# Tuning a minibinder against an SCP-2 family protein

The target is an SCP-2 sterol transfer family protein from Collinsella, possibly just one domain of it. Its site combines a hydrophobic helical patch of leucine, tryptophan, cysteine and phenylalanine with neighbouring strands and loops rich in acidic residues.

Target sequence: MRELFDARAVLFQSEDEGESLCIECAATREGGLAVLQESDGPLTLWCFEESPHRIETEVAPEDMGALLVHFRADNAGMLPAMLRMRFTGHESGQRIRRMLRGLQVPYRVYENAPVR

Starting minibinder, 75 residues: ESPSDRLRRILLKEFMKPLPTGVAIDKRVAGTVQARVDAGMTREDAEAMPDVQKVMIPISKLRRWARRVFFGSDN

Modelled complex:
């Protein structure tokens, strides 16, 4: 429970039937936010034809204003712990993206190219 | 554990046992016999059409659905 200046938090982690999924968020050094989802296993391999697979959501530091206001946070480093309190479960990444859209906060998603 | 997380675990167990190459589903066939004729089908064919038909969902559509449901991926 030592989160002083630790600008990251795990939102969801599971391992079941040889399939793992981890969702983690962190403040970036530049003052933005990143949410990283990584999965590994047979379902991942079937779905994406690659395993492990990564999905990353990023909010640039210049776009953080409305998000910080929404959480009443002084800086991005406070957000991971606050997000962990609100977002749990395998849908955490998409629920955060839904929140960002509702707040009109721009974000980018980086993901390996989908298979054809 | 949330209801959504429990559902995911159940689907993982059922989904992983046979990895599908395609899925047959029942689809309710729309319209009355007369509506089918009006759309260009012969009356004989319109009358022979069952109310429910099996259709195949291509593996690519099933994979896209699974990516969305299990991982939140829109790709």
């Amino acid at each position: 429970m030592r989160e002083l200046f630790d600008a990251r938090a795990v939102l969801f982690q599971s391992e079941d039937e040889g399939e793992s999924l981890c969702i983690e968020c962190a403040a970036t050094r530049e003052g933005g936010l990143a949410v990283l989802q990584e999965s590994d296993g047979p379902l991942t391999l079937w779905c994406f034809e690659e395993s492990p697979h990564r999905i990353e959501t990023e909010v640039a530091p210049e776009d953080m204003g409305a998000l910080l206001v929404h959480f009443r946070a002084d800086n991005a480093g406070m957000l991971p712990a606050m997000l962990r309190m609100r977002f749990t479960g395998h849908e955490s990444g998409q629920r955060i993206r839904r929140m960002l859209r509702g707040l009109q906060v721009p974000y980018r998603v980086y993901e390996n190219a989908p298979v054809r | 554990e949330s209801p959504s997380d429990r559902l995911r675990r159940i689907l993982l167990k059922e989904f992983m046992k046979p990895l599908p190459t395609g899925v047959a589903i029942d689809k309710r066939v729309a319209g009355t016999v007369q509506a089918r004729v009006d759309a260009g089908m012969t009356r004989e064919d319109a009358e022979a059409m069952p109310d429910v038909q099996k259709v195949m969902i291509p593996i690519s559509k099933l994979r896209r659905w699974a990516r969305r449901v299990f991982f939140g991926s829109d790709n």

All structures and binding effects here are computed, not measured. Each candidate is built on and compared with the baseline, the best design so far. Substituted residues belong to the binder, and the partners they touch belong to the target.

## Candidate 1

Binder Leu19, in helix 1, rests on target Trp46. Arg67, in helix 3, lies against Cys47 and Phe48 and hydrogen-bonds to the Cys47 backbone. Ser73, in the tail, touches Phe48 and bonds to Glu111. What follows from p.Leu19Val, p.Arg67Glu and p.Ser73Asn?

Together they are predicted to impair binding severely, leaving no reliable pose. Reversing a charge near an acidic surface is one possible cause.

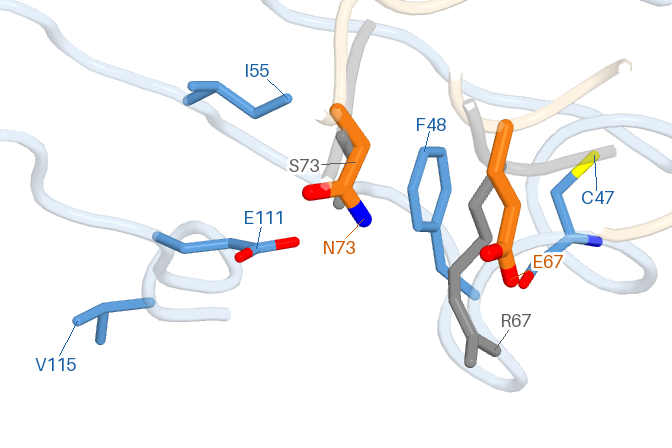
p.Arg67Glu and p.Ser73Asn near target Cys47, Phe48 and Glu111, with old side chains gray, new ones orange and target residues blue. Throughout, dashed lines are the polar contacts of just the one model drawn; the description keeps to bonds found in a majority of the models.

## Candidate 2

In helix 3, Ser60 grazes target Arg116, while Arg63 lies against Trp46 and bonds to its backbone. How do p.Ser60Trp and p.Arg63Lys fare?

Predicted binding hardly changes, and the baseline stays. Trp60 finds no lasting partner. Lys63 keeps both interactions, suggesting that either long, basic side chain serves.

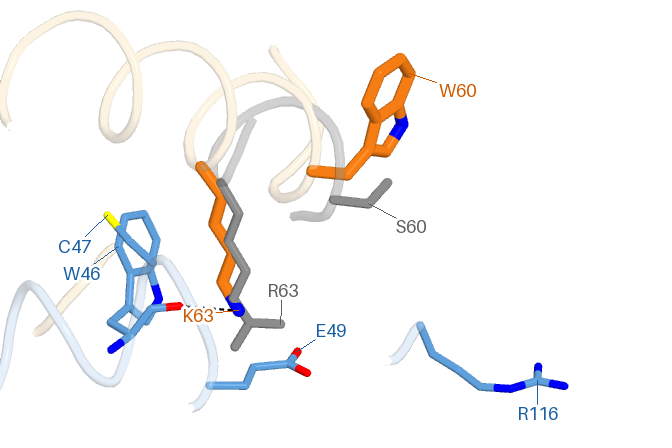
p.Arg63Lys and p.Ser60Trp with target Trp46, Cys47 and Arg116.

## Candidate 3

Lys13 touches target Glu17, Ile59 touches Trp46, and Arg67 holds Cys47 and Phe48. What do p.Lys13Met, p.Ile59Val and p.Arg67Glu do?

They are predicted to impair binding greatly, and no dependable pose emerges. Glu67 recurs from candidate 1, which casts suspicion on it without isolating it.

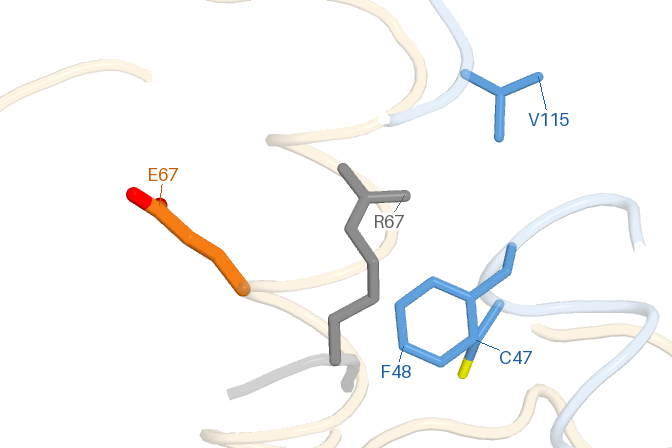
p.Arg67Glu overlaid on the baseline pose, beside target Cys47 and Phe48.

## Candidate 4

Asp26, in helix 1, has no steady partner. Gly72, just after helix 3, bonds through its backbone to target Arg97. What comes of p.Asp26Glu and p.Gly72Asn?

The pair is predicted to improve binding greatly and becomes the baseline. Asn72 bonds to the His90 backbone and rests on Glu91, while Glu26 remains unengaged. An amide reaching polar groups that glycine cannot is a plausible reason, though neither substitution is tested alone.

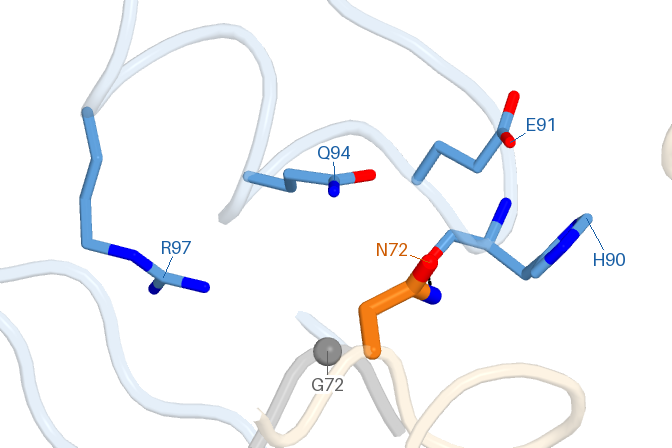
p.Gly72Asn among target His90, Glu91, Gln94 and Arg97.

## Candidate 5

Ile59 brushes target Trp46, Leu62 leans on it, and Arg63 both touches it and bonds to its backbone, close to the like-charged Arg116. Where do p.Ile59Val, p.Leu62Asn and p.Arg63Val lead?

A large impairment of binding is predicted, with no trustworthy pose. Shorter or more polar side chains probably uncover the tryptophan, and valine cannot supply the side-chain hydrogen bond.

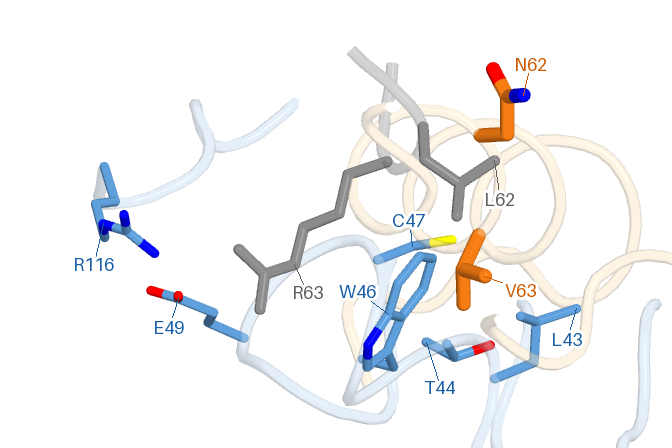
p.Arg63Val and p.Leu62Asn overlaid on the baseline pose, around target Leu43, Trp46 and Arg116.

## Candidate 6

Phe15 covers target Leu43 and Trp46. Pro20 touches Trp46 and bonds to it through the backbone, and Ala66 skims Trp46 and Cys47. What happens with p.Phe15Arg, p.Pro20Leu and p.Ala66Gly?

This combination is predicted to impair binding sharply, and its placement is uncertain. Arginine may suit the hydrophobic patch poorly, and the other changes could disturb the helices.

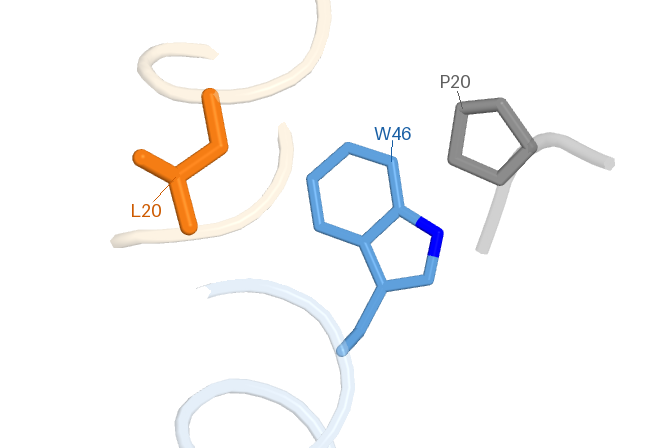
p.Pro20Leu overlaid on the baseline pose, next to target Trp46.

## Candidate 7

Asp5, early in helix 1, touches target Phe12 and Gly89 and bonds to the side chain and backbone of His90. Asp74, in the tail, has no steady partner. What is the effect of lengthening both, with p.Asp5Glu and p.Asp74Glu?

It is predicted to impair binding heavily. Glu74 gains a salt bridge to Arg97, but Glu5 keeps only Phe12, and binder Ser4 loses its bond to Glu91. The start of helix 1 may be left without an anchor on the His90 loop.

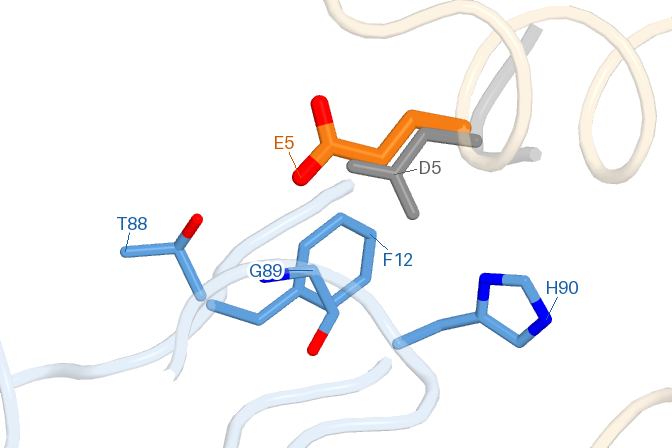
p.Asp5Glu with target Phe12, Gly89 and His90.

## Candidate 8

Leu19 spans target Pro42, Leu43 and Trp46, while Asn72 engages His90 and Glu91. How does the design respond to p.Leu19Ile and p.Asn72Ser?

The changes are predicted to impair binding. Ile19 loses steady contact, and Ser72 switches to Gln94. Branching nearer the backbone at 19 and shorter reach at 72 could each contribute.

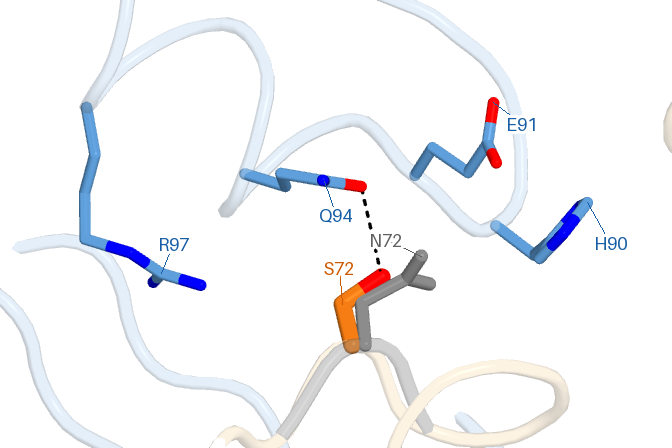
p.Asn72Ser beside target His90, Glu91 and Gln94.

## Candidate 9

In helix 1, Ser4 bonds to target Glu91, and Leu12 lies along Asp16, Glu17 and Glu19. What do p.Ser4Gln and p.Leu12Phe bring?

They are predicted to impair binding markedly. Phe12 of the binder adds Leu43, but Gln4 only grazes Glu91, and binder Arg8 and Arg9 lose contact with Leu21 and Asp16, respectively. The added bulk may displace the helix.

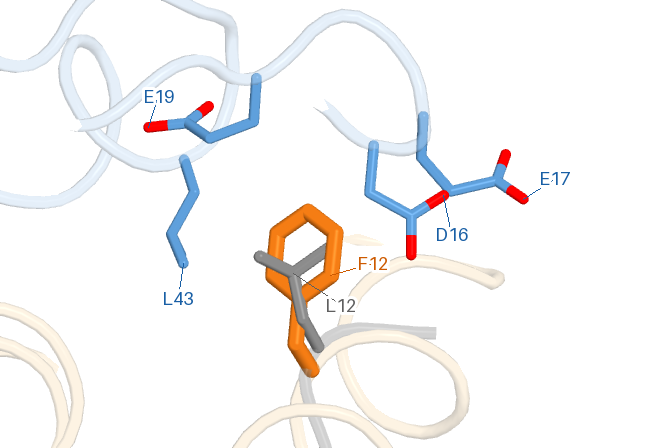
p.Leu12Phe against target Asp16, Glu17, Glu19 and Leu43.

## Candidate 10

Asp5 bonds to target His90, and Phe15 covers Leu43 and Trp46. What results from p.Asp5Asn and p.Phe15Leu?

The prediction is that they impair binding substantially. Leu15 keeps both partners, whereas Asn5 has no lasting contact. Losing the acid may matter, as may leucine's smaller surface.

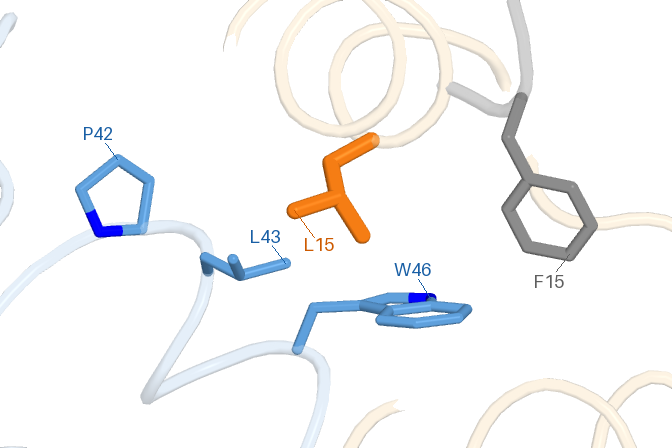
p.Phe15Leu with target Pro42, Leu43 and Trp46, the old binder overlaid on the new pose.

## Candidate 11

Ser4 bonds to target Glu91, Leu12 lines Asp16, Glu17 and Glu19, and the terminal Asn75 brushes Glu111 and Pro114. What about p.Ser4Gln, p.Leu12Met and p.Asn75Asp?

These are predicted to impair binding severely, with no convincing pose. Gln4 recurs from candidate 9, and Asp75 could repel Glu111, but the cause remains open.

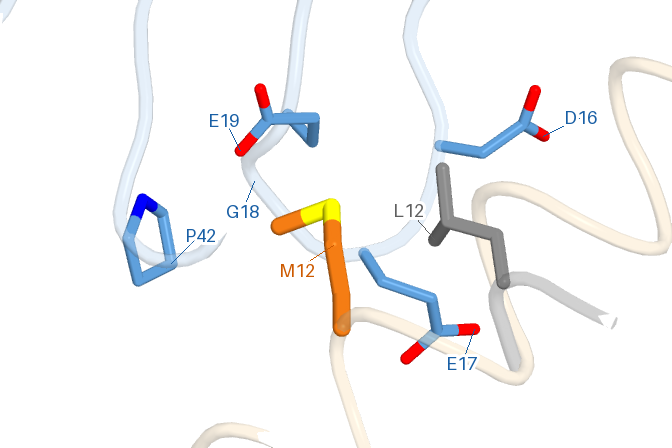
p.Leu12Met overlaid on the baseline pose, near target Asp16, Glu17 and Glu19.

## Candidate 12

Arg8 rests on target Leu21 and His90, while Ser73 touches Phe48 and bonds to Glu111. How do p.Arg8Ala and p.Ser73Lys play out?

Binding is predicted to be greatly impaired. Lys73 forms a salt bridge with Glu111 but leaves Phe48. Ala8 reaches nothing, and binder Ser4 and Asp5 also lose contacts, suggesting that the long arginine helps seat helix 1.

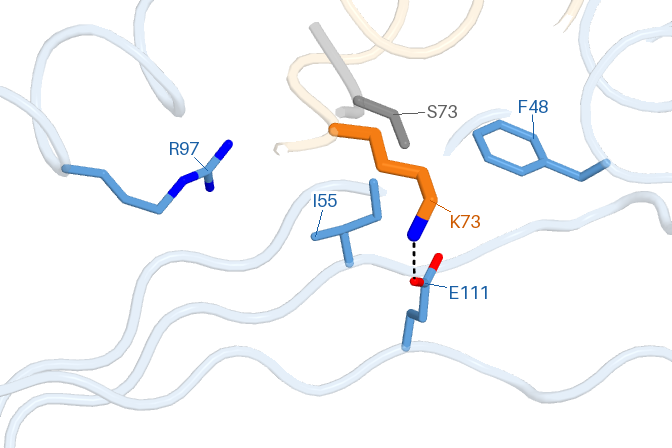
p.Ser73Lys with target Phe48, Arg97 and Glu111.

## Candidate 13

Asp5 engages target Phe12, Gly89 and His90. In helix 3, Trp65 has no steady partner and Val69 just reaches His90. What follows from p.Asp5Glu, p.Trp65Lys and p.Val69Phe?

The trio is predicted to improve binding and is carried forward. Phe69 rests on His90 and bonds to it through the backbone, Lys65 stays unengaged, and binder Glu26 now bonds to Trp46. Glu5 keeps only Phe12, as in candidate 7, so the new hold on His90 may compensate here.

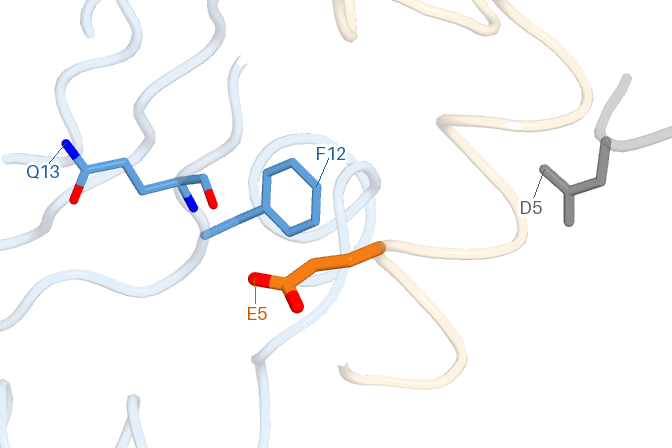
p.Asp5Glu near target Phe12 and Gln13, the old binder overlaid on the new pose.

## Candidate 14

Neither the N-terminal Glu1 nor Gly22, in helix 1, has a steady partner. What do p.Glu1Gln and p.Gly22Ile change?

They are predicted to improve binding, giving a new baseline. Gln1 bonds to target Asp16, and Ile22 settles against Trp46. Removing a negative charge near an acid and extending hydrophobic cover could both help.

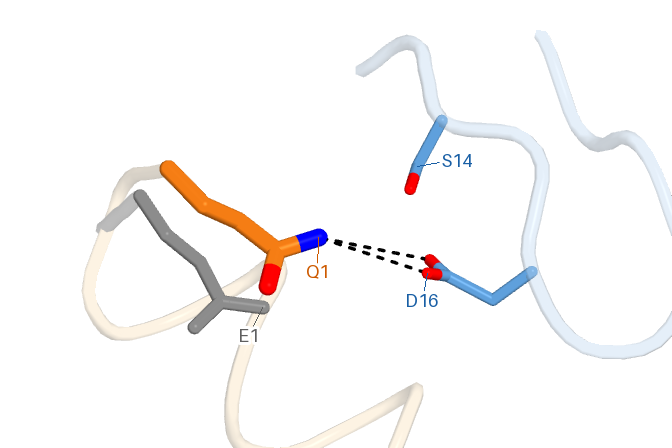
p.Glu1Gln beside target Ser14 and Asp16.

## Candidate 15

Ser4 now only skims target Phe12, Thr88 and Gly89, and Ile22 touches Trp46. What comes of p.Ser4Asp and p.Ile22Leu?

Predicted binding stays about level, so neither is kept. Leu22 preserves the Trp46 contact. Asp4 touches Gly89 and bonds to His90, and the contacts do not explain why this brings no gain.

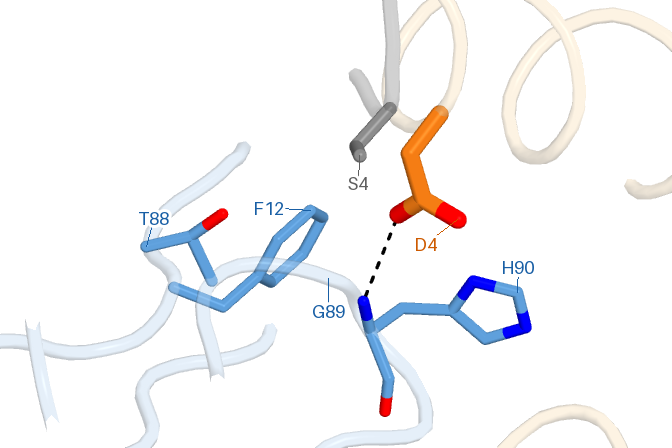
p.Ser4Asp with target Phe12, Thr88, Gly89 and His90.

## Candidate 16

Arg67 bonds to the backbones of target Cys47 and Arg116 and lies against Cys47, Phe48 and Pro114. Phe70, also in helix 3, covers Leu43. Where do p.Arg67Thr and p.Phe70Thr leave the design?

They are predicted to impair binding drastically, and no reliable pose remains. Threonine probably lacks both arginine's reach and phenylalanine's hydrophobic surface.

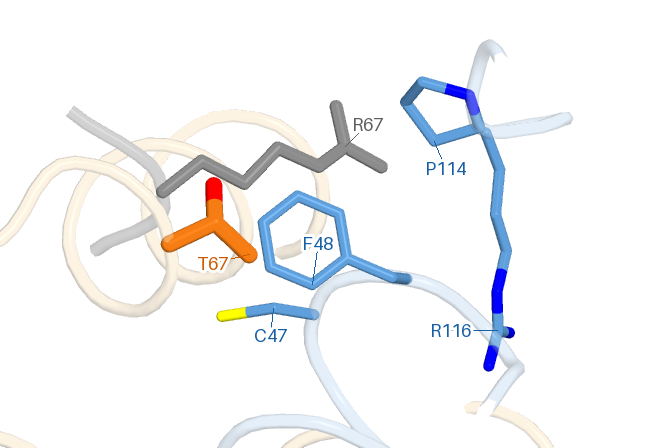
p.Arg67Thr overlaid on the baseline pose, near target Cys47, Phe48, Pro114 and Arg116.

## Candidate 17

Lys54, in helix 3, and Asp74 both lack steady partners. How do p.Lys54Glu and p.Asp74Glu fare?

Binding is predicted to be essentially unchanged, and the baseline stands. Glu54 stays unengaged. Glu74 again pairs with target Arg97, but binder Asn72 loses its bond to the Gln94 backbone, perhaps offsetting the gain.

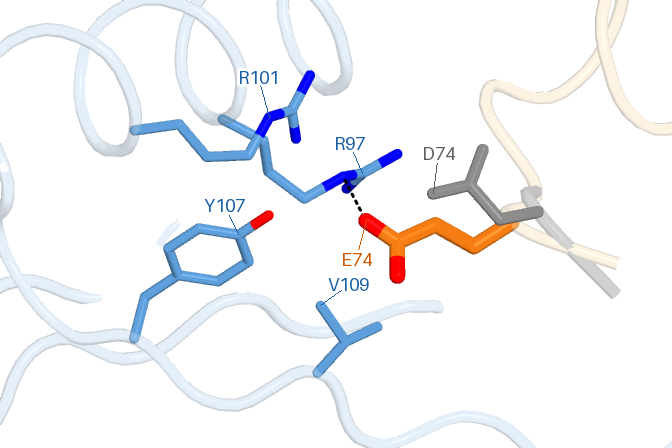
p.Asp74Glu with target Arg97, Arg101, Tyr107 and Val109.

## Candidate 18

Phe71 nestles among target Glu19, Ser39, Leu43, Thr44, Cys47 and Phe48, with its backbone bonded to Gln37. Asn72 bonds to Gln37, His90, Gln94 and Arg97. What happens with p.Phe71Leu and p.Asn72Asp?

The pair is predicted to impair binding. Leu71 retains only Leu43, Cys47 and Phe48. Asp72 remains well connected but loses His90 and puts a charge beside Glu91. An underfilled pocket and repulsion are both plausible causes.

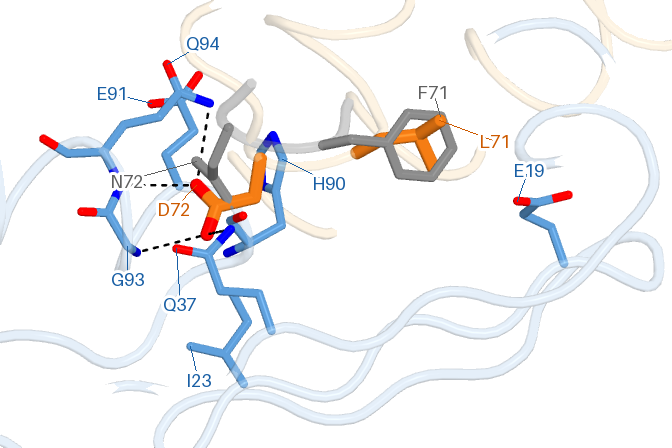
p.Asn72Asp and p.Phe71Leu among target Glu19, Gln37, His90, Glu91 and Gln94.

## What the predictions favor

Candidate 14 is the best design overall. It has a confidently modelled interface and is predicted to improve binding greatly over the start. It carries p.Glu1Gln, p.Asp5Glu, p.Gly22Ile, p.Asp26Glu, p.Trp65Lys, p.Val69Phe and p.Gly72Asn.

Final sequence: QSPSERLRRILLKEFMKPLPTIVAIEKRVAGTVQARVDAGMTREDAEAMPDVQKVMIPISKLRRKARRFFFNSDN

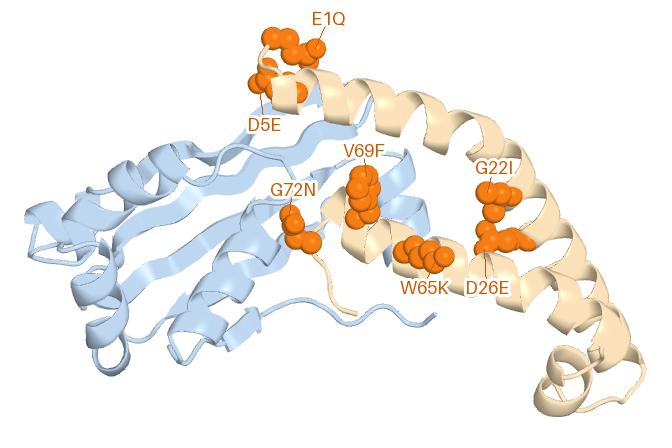
The final complex, with the target pale blue, the binder pale orange and side chains that differ from the start as orange spheres.

Because substitutions come in groups, preferences at single positions are inferences. The predictions favor hydrophobic cover of target Leu43 and Trp46 by binder Phe15, Leu19, Leu62, Phe70 and isoleucine or leucine at 22, with Phe71 filling the adjoining pocket. They favor long, basic side chains at 8, 63 and 67, where lysine appears to serve at 63. At the polar rim, they favor neutral amides at binder positions 1 and 72 and a hold on target His90, which Phe69 shares.

They disfavor shrinking or charging the hydrophobic core, replacing binder Arg67 with an acidic or short residue, and combinations that loosen helix 1. An extra salt bridge from the tail is not enough by itself to make a candidate better in these models.